Scientist: The target is actinorhodin polyketide synthase from Streptomyces, possibly just one domain of it, and the binder is an antibody Fv.

Target sequence: MNEFSLDRLKQLLQECGEQDESVDIDLSGNIDDVAFDDLGIDSLALFNIFVMIEREYSVGLSYDVGIEAETPSQLVQVVGRAIAAAAHGKP

Starting design: VH: QVQLVQSGGEVKKPGASVKVSCKASGYTFTDGYISWVRQAPGQGLEWMGWIKPRNGRTNYEQKFQGRVTMTTDTSTGTAYMELRSLTSDDTAVYYCARDAGNKRNFENSHTLVVWGQGTTVTVSS VL: DIQLTQSPDSLAVSLGERATINCKSSQSLLHSNLRLNLLAWYQQKPGQPPKLLIYWASSRYSGVPDRFSGSGSGTDFTLTISSLQAEDVAVYYCQQIRSGTRTFGGGTKVDIK

Here is the predicted structure of the unmutated complex.
């Protein structure tokens, strides 16, 4: 079971920015507590991130649950809870 | 109720500027974008650009680069579109529209879900 | 920039008959990861601002009657009105929402024959 880290999220955010020229993400400096809106991440980009996480970690991450996270740090916590819930609820 | 209420119609001479206002209510103004769209008499819709009220970032259609400025006043929930160096080709109805890119409405992301009533700008010599 | 071409420019359809409107994009509107076609359709009745009908090429916006449907993928899209009613007399526009610019098609006027 792979834990979802802030470093991995930063890699996914960079990958998202490379896929979509309309997304101008600045990941320099400390982004941990910067709101996604202030990072240039709109709702479609955020949904793409959730899909990438679901695929990589084999977890359910509904949009309604994922958007509770306003910042990268908060999303790491939300995903961590989803991974833990999947481990207890399925197998 | 989400509403966008625009300023009244204007008559301008060639070479002047016009600034149209768009007062938003019924939602958090810093959620999503405001797009501006115009429509010349008998013509189709022409997207001019958007502004993101949260941080003031803009994206203008190439045709309007250098002539258009979009701004917001978050304290009043008002968006503005200024078009400079007017010609008769700029005679149109100008709409503001809420471009729904917020977290709660991702299904409608980047669509124009709420429109203002339109502001007629007439440019005549 | 993404260019959208609508056809026909206008059509007249008898009440209760099918109306079909086409929109062709110069570039694919498919978001590969999300598998969503990022195209919208709008209806504009005389003297009114436009209103959203369809998002993501085929999803009906809230309150839109079932007779409106969207289809297509990639570069070729269709709006269908399965049984035209008098209140459907309007101009219909497609709009690409794939890129940072939000360009519209030229519009298609639908009238009663």
């Amino acid at each position: 079971m792979n834990e979802f880290s802030l470093d991995r999220l930063k890699q996914l955010l960079q990958e998202c920015g490379e896929q979509d020229e309309s997304v101008d993400i600045d990941l320099s400096g400390n982004i941990d507590d910067v709101a996604f809106d202030d990072l240039g991440i709109d709702s479609l980009a955020l949904f793409n991130i959730f899909v990438m996480i679901e695929r990589e970690y084999s977890v359910g991450l509904s949009y309604d649950v994922g958007i509770e996270a306003e910042t990268p740090s908060q999303l790491v916590q939300v995903v961590g809870r989803a991974i833990a819930a999947a481990a207890h609820g399925k197998p | 109720q989400v509403q966008l209420v625009q300023s009244g119609g204007e008559v301008k001479k060639p070479g002047a500027s016009v600034k149209v206002s768009c007062k938003a209510s019924g939602y958090t103004f810093t959620d999503g974008y405001i797009s501006w769209v115009r429509q010349a008499p008998g013509q189709g819709l022409e997207w001019m650009g958007w502004i993101k009220p949260r941080n003031g970032r803009t994206n203008y259609e190439q045709k309007f680069q250098g002539r258009v400025t979009m701004t917001t006043d978050t304290s009043t929930g008002t968006a503005y579109m200024e078009l400079r160096s007017l010609t008769s080709d700029d005679t149109a109805v100008y709409y503001c529209a809420r471009d729904a890119g917020n977290k709660r409405n991702f299904e409608n992301s980047h669509t124009l879900v709420v429109w203002g009533q339109g502001t007629t700008v007439t440019v005549s010599s | 920039d993404i260019q959208l071409t609508q056809s026909p420019d206008s059509l007249a359809v008898s009440l209760g008959e099918r109306a079909t409107i086409n929109c062709k994009s110069s570039q694919s509107l498919l978001h590969s990861n999300l598998r969503l076609n990022l195209l919208a359709w709008y209806q504009q009745k005389p003297g009114q601002p436009p209103k959203l009908l369809i998002y993501w090429a085929s999803s009906r916006y809230s309150g839109v009657p079932d007779r409106f449907s969207g289809s297509g993928s990639g570069t070729d899209f269709t709006l269908t009105i399965s049984s035209l009613q008098a209140e459907d007399v309007a101009v219909y526009y497609c709009q690409q929402i794939r890129s940072g610019t939000r360009t519209f098609g030229g519009g298609t006027k639908v009238d009663i024959k």

What is the site like?

Colleague: It is mostly helical, with hydrophobic Leu44, Phe47 and Tyr63 alongside acidic Asp24, Asp37, Asp38 and Asp42. Numbering runs sequentially along each chain; binder residues are marked VH or VL, and the rest are the target's. All structures and binding effects here are computed, with none measured.

Scientist: What is expected from the first step, VH Arg104 to Tyr, Phe106 to Pro and Ser109 to Ala?

Colleague: Probably unchanged binding, so the start remains the running best. VH Tyr104 rests against Ile67, which the arginine only grazed, and VH Pro106 keeps the phenylalanine's contacts with Phe47 and Tyr63 while adding Ser43. VH Ala109 cannot make the serine's hydrogen bond to Ser43. Gains and losses may cancel.

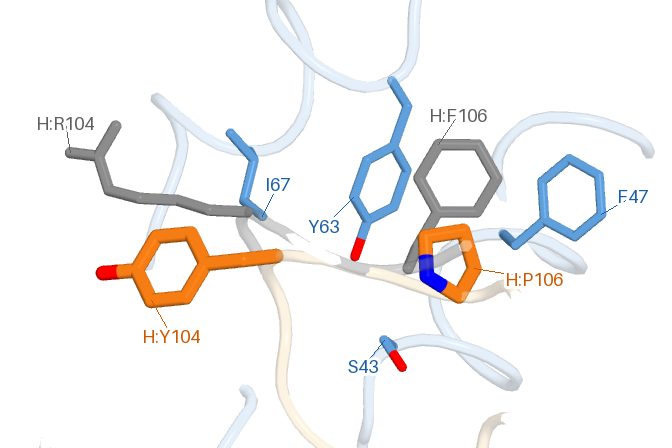
VH Phe106 to Pro and Arg104 to Tyr near Ser43, Phe47, Tyr63 and Ile67, with old side chains gray, new ones orange and target residues blue. Here and below, any dashes link polar atoms that lie close in one sampled model; the text goes by what most predictions agree on, which may be fewer bonds.

Scientist: Would VH Lys103 to Tyr, with VL Leu34 to Tyr and Gly100 to Leu, be worth keeping?

Colleague: No, predicted binding declines sharply. VH Lys103 had hydrogen-bonded to Tyr63 and Ile67, and VL Leu34 lay against Phe47, Asn48 and Val51. All the replacements are bulkier, so crowding is possible, but the variant has no reliable pose to check.

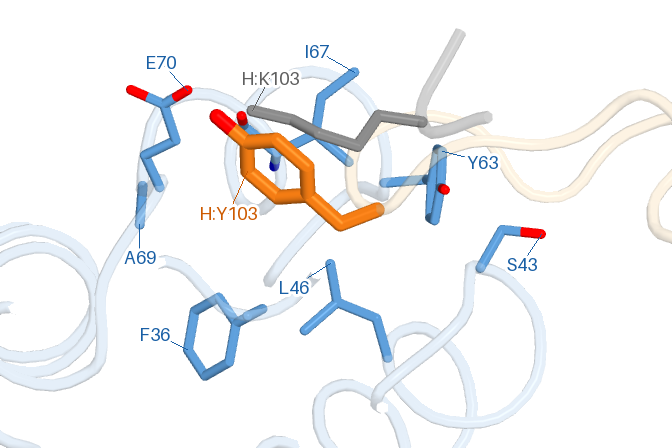
VH Lys103 to Tyr, laid onto the earlier pose, near Leu46, Tyr63, Ile67 and Glu70.

Scientist: Would VH Arg57 to Asn, Gly101 to Leu and Asn102 to Leu leave binding unaffected?

Colleague: Yes, essentially, in the prediction, so they are not carried forward. VH Leu102 settles against Ser43, which the asparagine only brushed. But VH Arg57's salt bridge to Asp24 goes, as does VH Gly101's backbone hydrogen bond to Ser43. New packing may offset the polar losses.

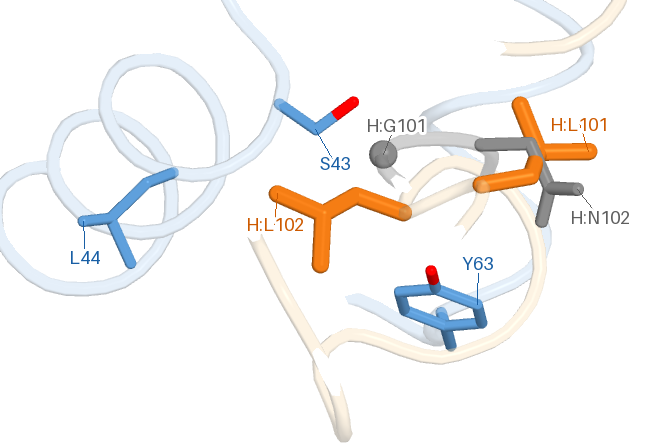
VH Asn102 to Leu and Gly101 to Leu near Ser43, Leu44 and Tyr63, with the old binder laid onto the new pose.

Scientist: What is the expected outcome of VH Phe106 to Pro with His110 to Arg?

Colleague: Probably much improved binding, and this becomes the running best. In CDR-H3, VH His110 hydrogen-bonded to Asp42. The longer, positively charged arginine forms salt bridges with Asp20 and Asp42, hydrogen-bonds to Ser22 and still lies against Leu44. VH Pro106 again covers Ser43, Phe47 and Tyr63. The charge pairing is a plausible cause, though the changes come together.

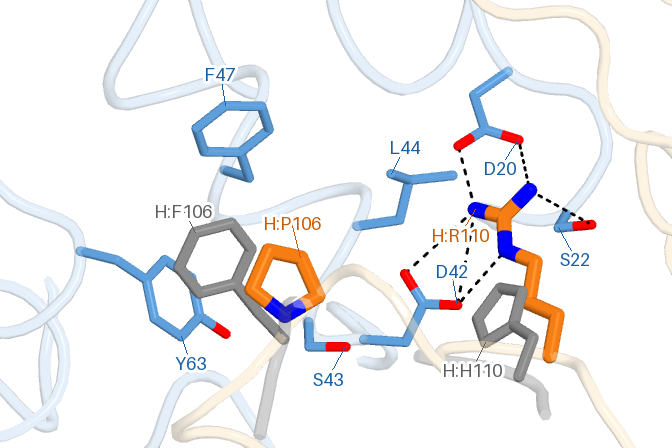
VH His110 to Arg and Phe106 to Pro near Asp20, Ser22, Asp42, Leu44, Phe47 and Tyr63.

Scientist: Would VH Ser109 to Ala alone be worth adopting?

Colleague: Not especially; predicted binding barely changes, and the serine stays. Alanine gives up the hydrogen bond to Ser43 and only skims Ser43 and Leu44. That bond seems to contribute little, perhaps because water can satisfy the same groups.

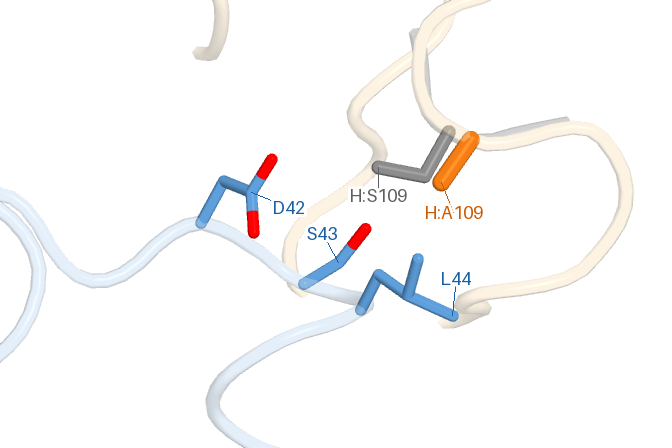
VH Ser109 to Ala beside Asp42, Ser43 and Leu44.

Scientist: Is binding indifferent to VH Arg54 to Pro with Pro106 to Asp?

Colleague: No, it is predicted to drop steeply. VH Arg54, in CDR-H2, formed salt bridges with Asp37 and Asp38, which proline cannot do. VH Asp106 loses the packing against Phe47 and Tyr63, a greasy surface ill suited to a carboxylate. Either loss could be responsible.

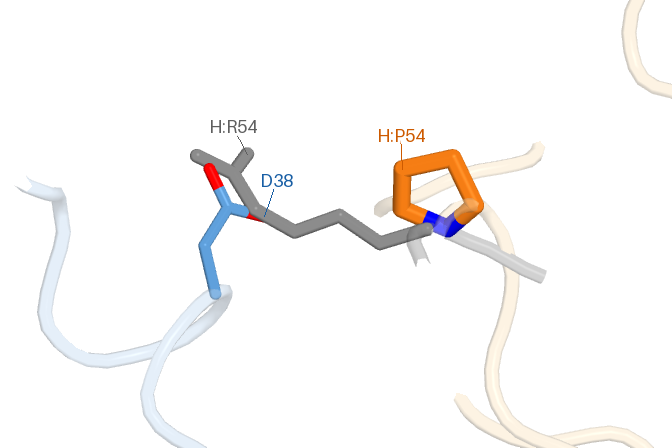
VH Arg54 to Pro near Asp38, with the old binder laid onto the new pose.

Scientist: What should we expect from VH Arg54 to His, Asn102 to Leu and Ser109 to Leu?

Colleague: Probably diminished binding. Histidine, shorter and mostly neutral, loses the salt bridges to Asp37 and Asp38. VH Leu102 gives up the asparagine's backbone hydrogen bond to Ser43 and makes only glancing contacts. VH Leu109 trades a hydrogen bond for packing against Ser43, Leu44 and Phe47, apparently without making up the deficit.

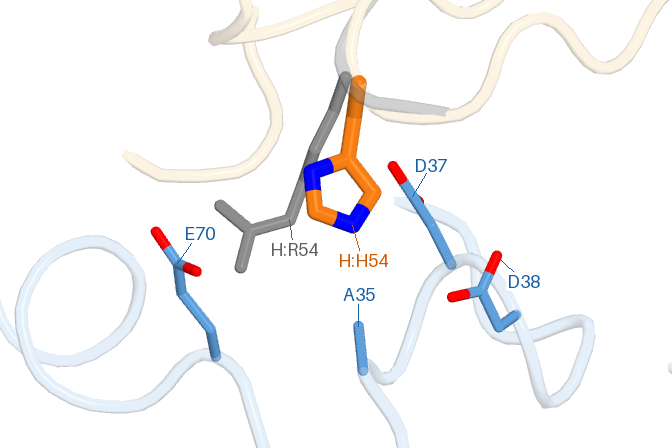
VH Arg54 to His near Asp37 and Asp38, with the old binder laid onto the new pose.

Scientist: Is there value in keeping VH Thr30 to Ser and Lys103 to Gly, with VL Gly100 to Tyr?

Colleague: Not especially; modelled binding hardly moves, and the running best stands. VH Gly103 loses the lysine's packing against Ile67 and its backbone hydrogen bond to Tyr63, suggesting that these are dispensable here. The other positions are peripheral both before and after.

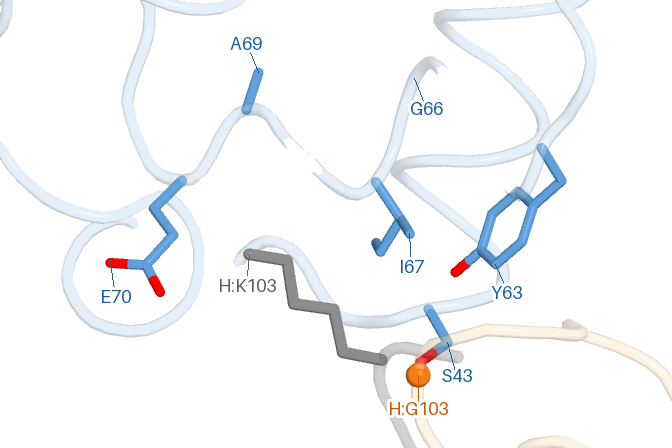
VH Lys103 to Gly near Tyr63, Ile67 and Glu70.

Scientist: Would VH Lys103 to Phe and Pro106 to Phe, with VL Arg60 to Leu, leave binding as it is?

Colleague: Yes, it is predicted to stay about level, so nothing is adopted. VH Phe103 adds Leu46 and Glu70 to the lysine's contacts, VH Phe106 covers the same residues as proline, and VL position 60 stays clear of the target. Since restoring phenylalanine has no evident cost, VH Arg110 looks the likelier source of the earlier gain.

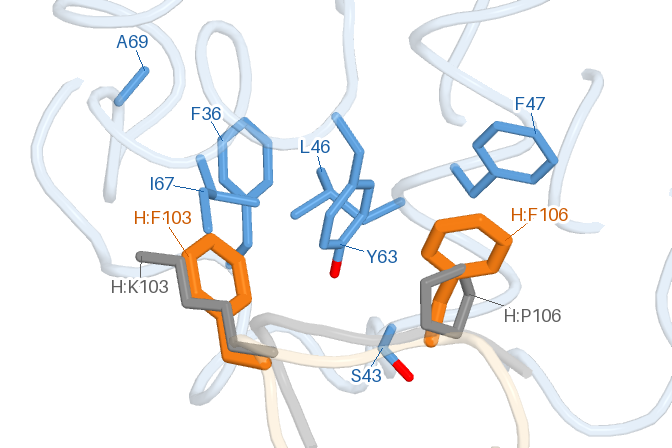
VH Lys103 to Phe and Pro106 to Phe near Leu46, Phe47, Tyr63 and Ile67.

Scientist: What is the expected result of VH Arg54 to Lys, Asn55 to Ile and Ser109 to Leu?

Colleague: Probably weaker binding. Lysine keeps the salt bridge to Asp38 but loses Asp37, whereas arginine's broad guanidinium group spanned both. VH Ile55 now presses a nonpolar side chain against charged Asp38, and VH Leu109 swaps the Ser43 hydrogen bond for packing. Any of these could contribute.

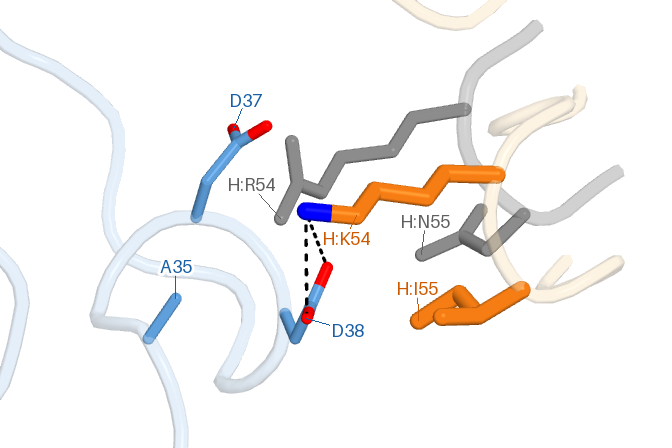
VH Arg54 to Lys and Asn55 to Ile near Asp37 and Asp38.

Scientist: Would VH Asn102 to Ile be worth keeping?

Colleague: Yes, predicted binding improves, making this the running best. The asparagine offered a backbone hydrogen bond to Ser43. Isoleucine instead nestles against Asp37, Asp42 and Leu46, with its backbone bonding to Tyr63. Leucine here brought no gain, though always alongside other changes, so isoleucine's particular shape may matter beyond its hydrophobicity.

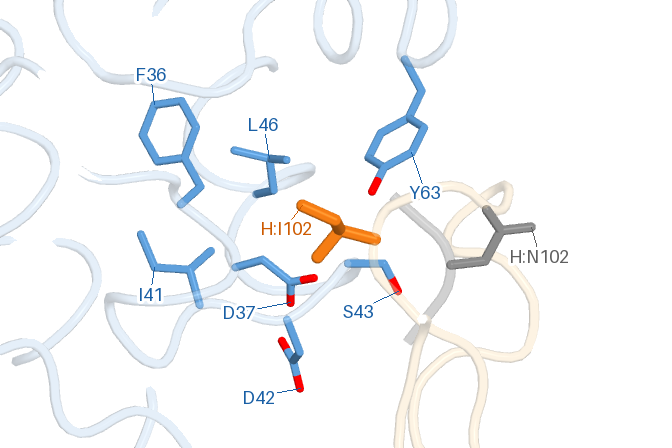
VH Asn102 to Ile near Asp37, Asp42, Leu46 and Tyr63, with the old binder laid onto the new pose.

Scientist: Is it true that VH Lys52 to Leu and Asn105 to Tyr, with VL Asn33 to Asp, would leave binding unaffected?

Colleague: No, the prediction is a large drop. VL Asp33 gains a salt bridge with Arg55 but loses the asparagine's hydrogen bond to Asn48. VH Leu52 gives up the lysine's salt bridge to Asp37, and VH Arg54 loses its bridge there too. VH Tyr105 makes little contact, like the asparagine. Shedding positive charge and adding negative charge may suit this acidic target poorly.

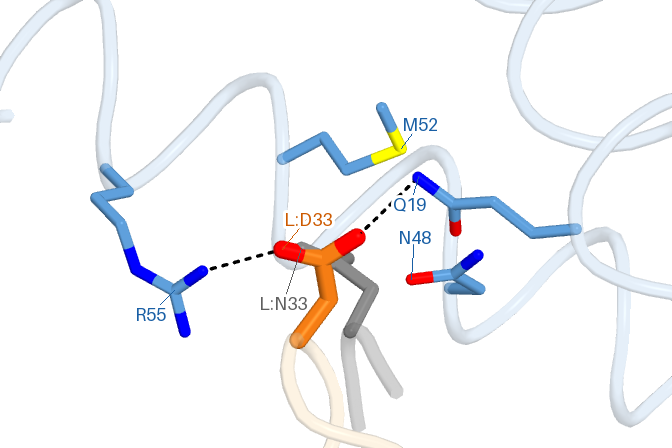
VL Asn33 to Asp near Gln19, Asn48 and Arg55.

Scientist: What is expected of VH Arg57 to Tyr and Arg104 to Tyr, with VL Arg102 to Trp?

Colleague: Probably improved binding, and this is the new running best. VH Arg104 only grazed Ser43 and Tyr63, whereas the tyrosine lies against Ser43, Leu46, Phe50, Tyr63 and Gly66, a largely nonpolar patch suited to a ring. VH Tyr57 replaces the Asp24 salt bridge with packing, and VL Trp102 keeps the hydrogen bond to Ser22. The pose also shifts, bringing VH Tyr33 onto Asp42 and taking VH Lys52 and Ile102 off Asp37. VH Tyr104 gave no net gain in the first step, so its value probably depends on its surroundings.

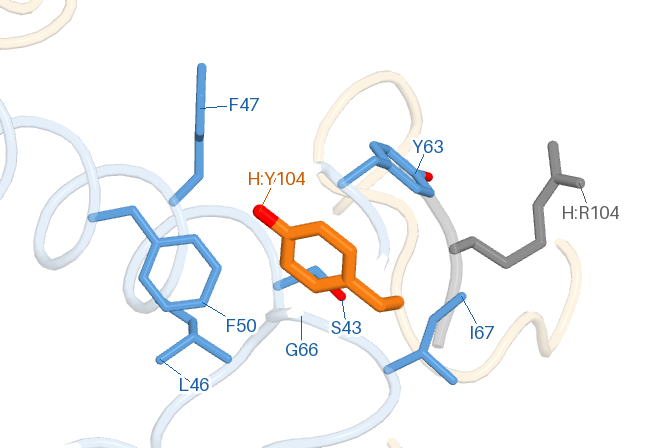
VH Arg104 to Tyr near Ser43, Leu46, Phe50, Tyr63 and Gly66.

Scientist: Would VH Trp50 to Leu with Asn105 to Ser be worth adopting?

Colleague: No, computed binding declines greatly. VH Trp50 rested against Ser22, and the smaller leucine loses touch with the target. VH Ser105 lacks the asparagine's backbone hydrogen bond to Ser43. Serine has the same backbone groups, so the loop probably moves.

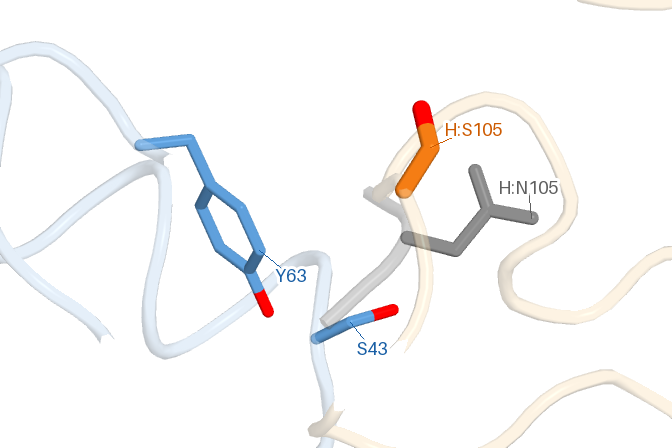
VH Asn105 to Ser near Ser43 and Tyr63.

Scientist: Would VL Leu36 to Pro leave binding unaffected?

Colleague: No, it is predicted to fall sharply. The leucine only brushed Phe47, so losing that contact hardly explains the result. Proline restricts the backbone and may distort CDR-L1. Elsewhere, VL Trp56 comes off Phe47, which would fit a wider disturbance.

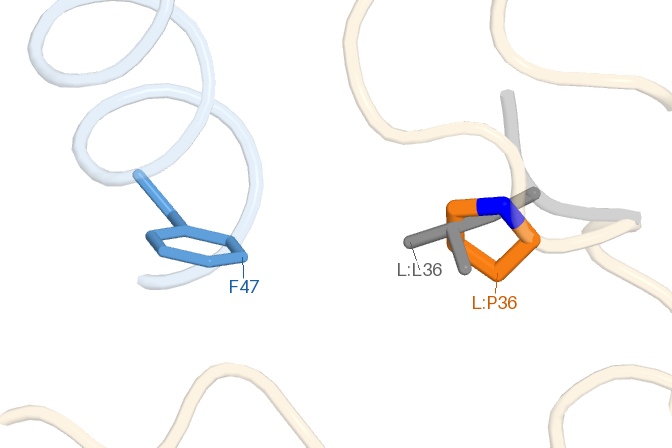
VL Leu36 to Pro near Phe47.

Scientist: What is the expected outcome of VH Tyr104 to Glu and Glu107 to Trp, with VL Leu34 to Gly?

Colleague: Probably much diminished binding. VH Glu104 abandons the tyrosine's whole patch, and VL Gly34 loses the leucine's packing against Leu44, Phe47, Asn48 and Val51. VH Trp107 lies against Phe47 and Tyr63, where the glutamate made little contact, but that apparently cannot compensate.

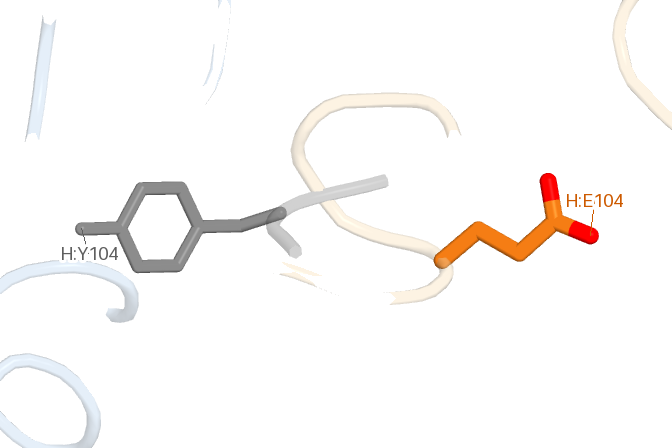
VH Tyr104 to Glu, with the old binder laid onto the new pose and no target residue close enough to draw.

Scientist: Which design is best overall?

Colleague: The one carrying VH Tyr57, Ile102, Tyr104, Pro106 and Arg110, with VL Trp102. It is predicted to bind far better than the start, and its modelled interface is confident.

Final design: VH: QVQLVQSGGEVKKPGASVKVSCKASGYTFTDGYISWVRQAPGQGLEWMGWIKPRNGYTNYEQKFQGRVTMTTDTSTGTAYMELRSLTSDDTAVYYCARDAGIKYNPENSRTLVVWGQGTTVTVSS VL: DIQLTQSPDSLAVSLGERATINCKSSQSLLHSNLRLNLLAWYQQKPGQPPKLLIYWASSRYSGVPDRFSGSGSGTDFTLTISSLQAEDVAVYYCQQIRSGTWTFGGGTKVDIK

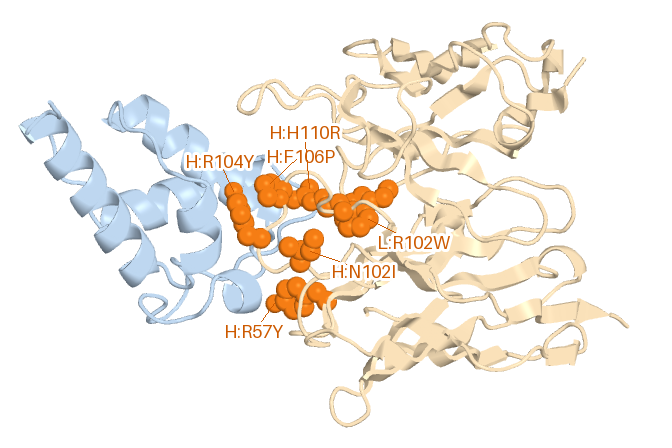
The whole final complex, with the target pale blue, the binder pale orange and side chains that differ from the start as orange spheres.

Scientist: So what does this target want from a binder?

Colleague: The predictions favor arginines facing its acidic residues: VH Arg110 at Asp20 and Asp42, and VH Arg54 at Asp37 and Asp38. On the hydrophobic surface they favor tyrosine at VH 104, proline or phenylalanine at VH 106 and leucine at VL 34. Around Ser22 they favor keeping the large ring of VH Trp50. Isoleucine helps at VH 102, although its contacts fade in the final pose, while VH 103 and 109 appear more forgiving.

They disfavor proline at VL 36. With less certainty, since those changes came in groups, they also disfavor replacing VH Arg54, putting acidic side chains at VH 104 or 106, and either enlarging or removing the side chain of VL Leu34.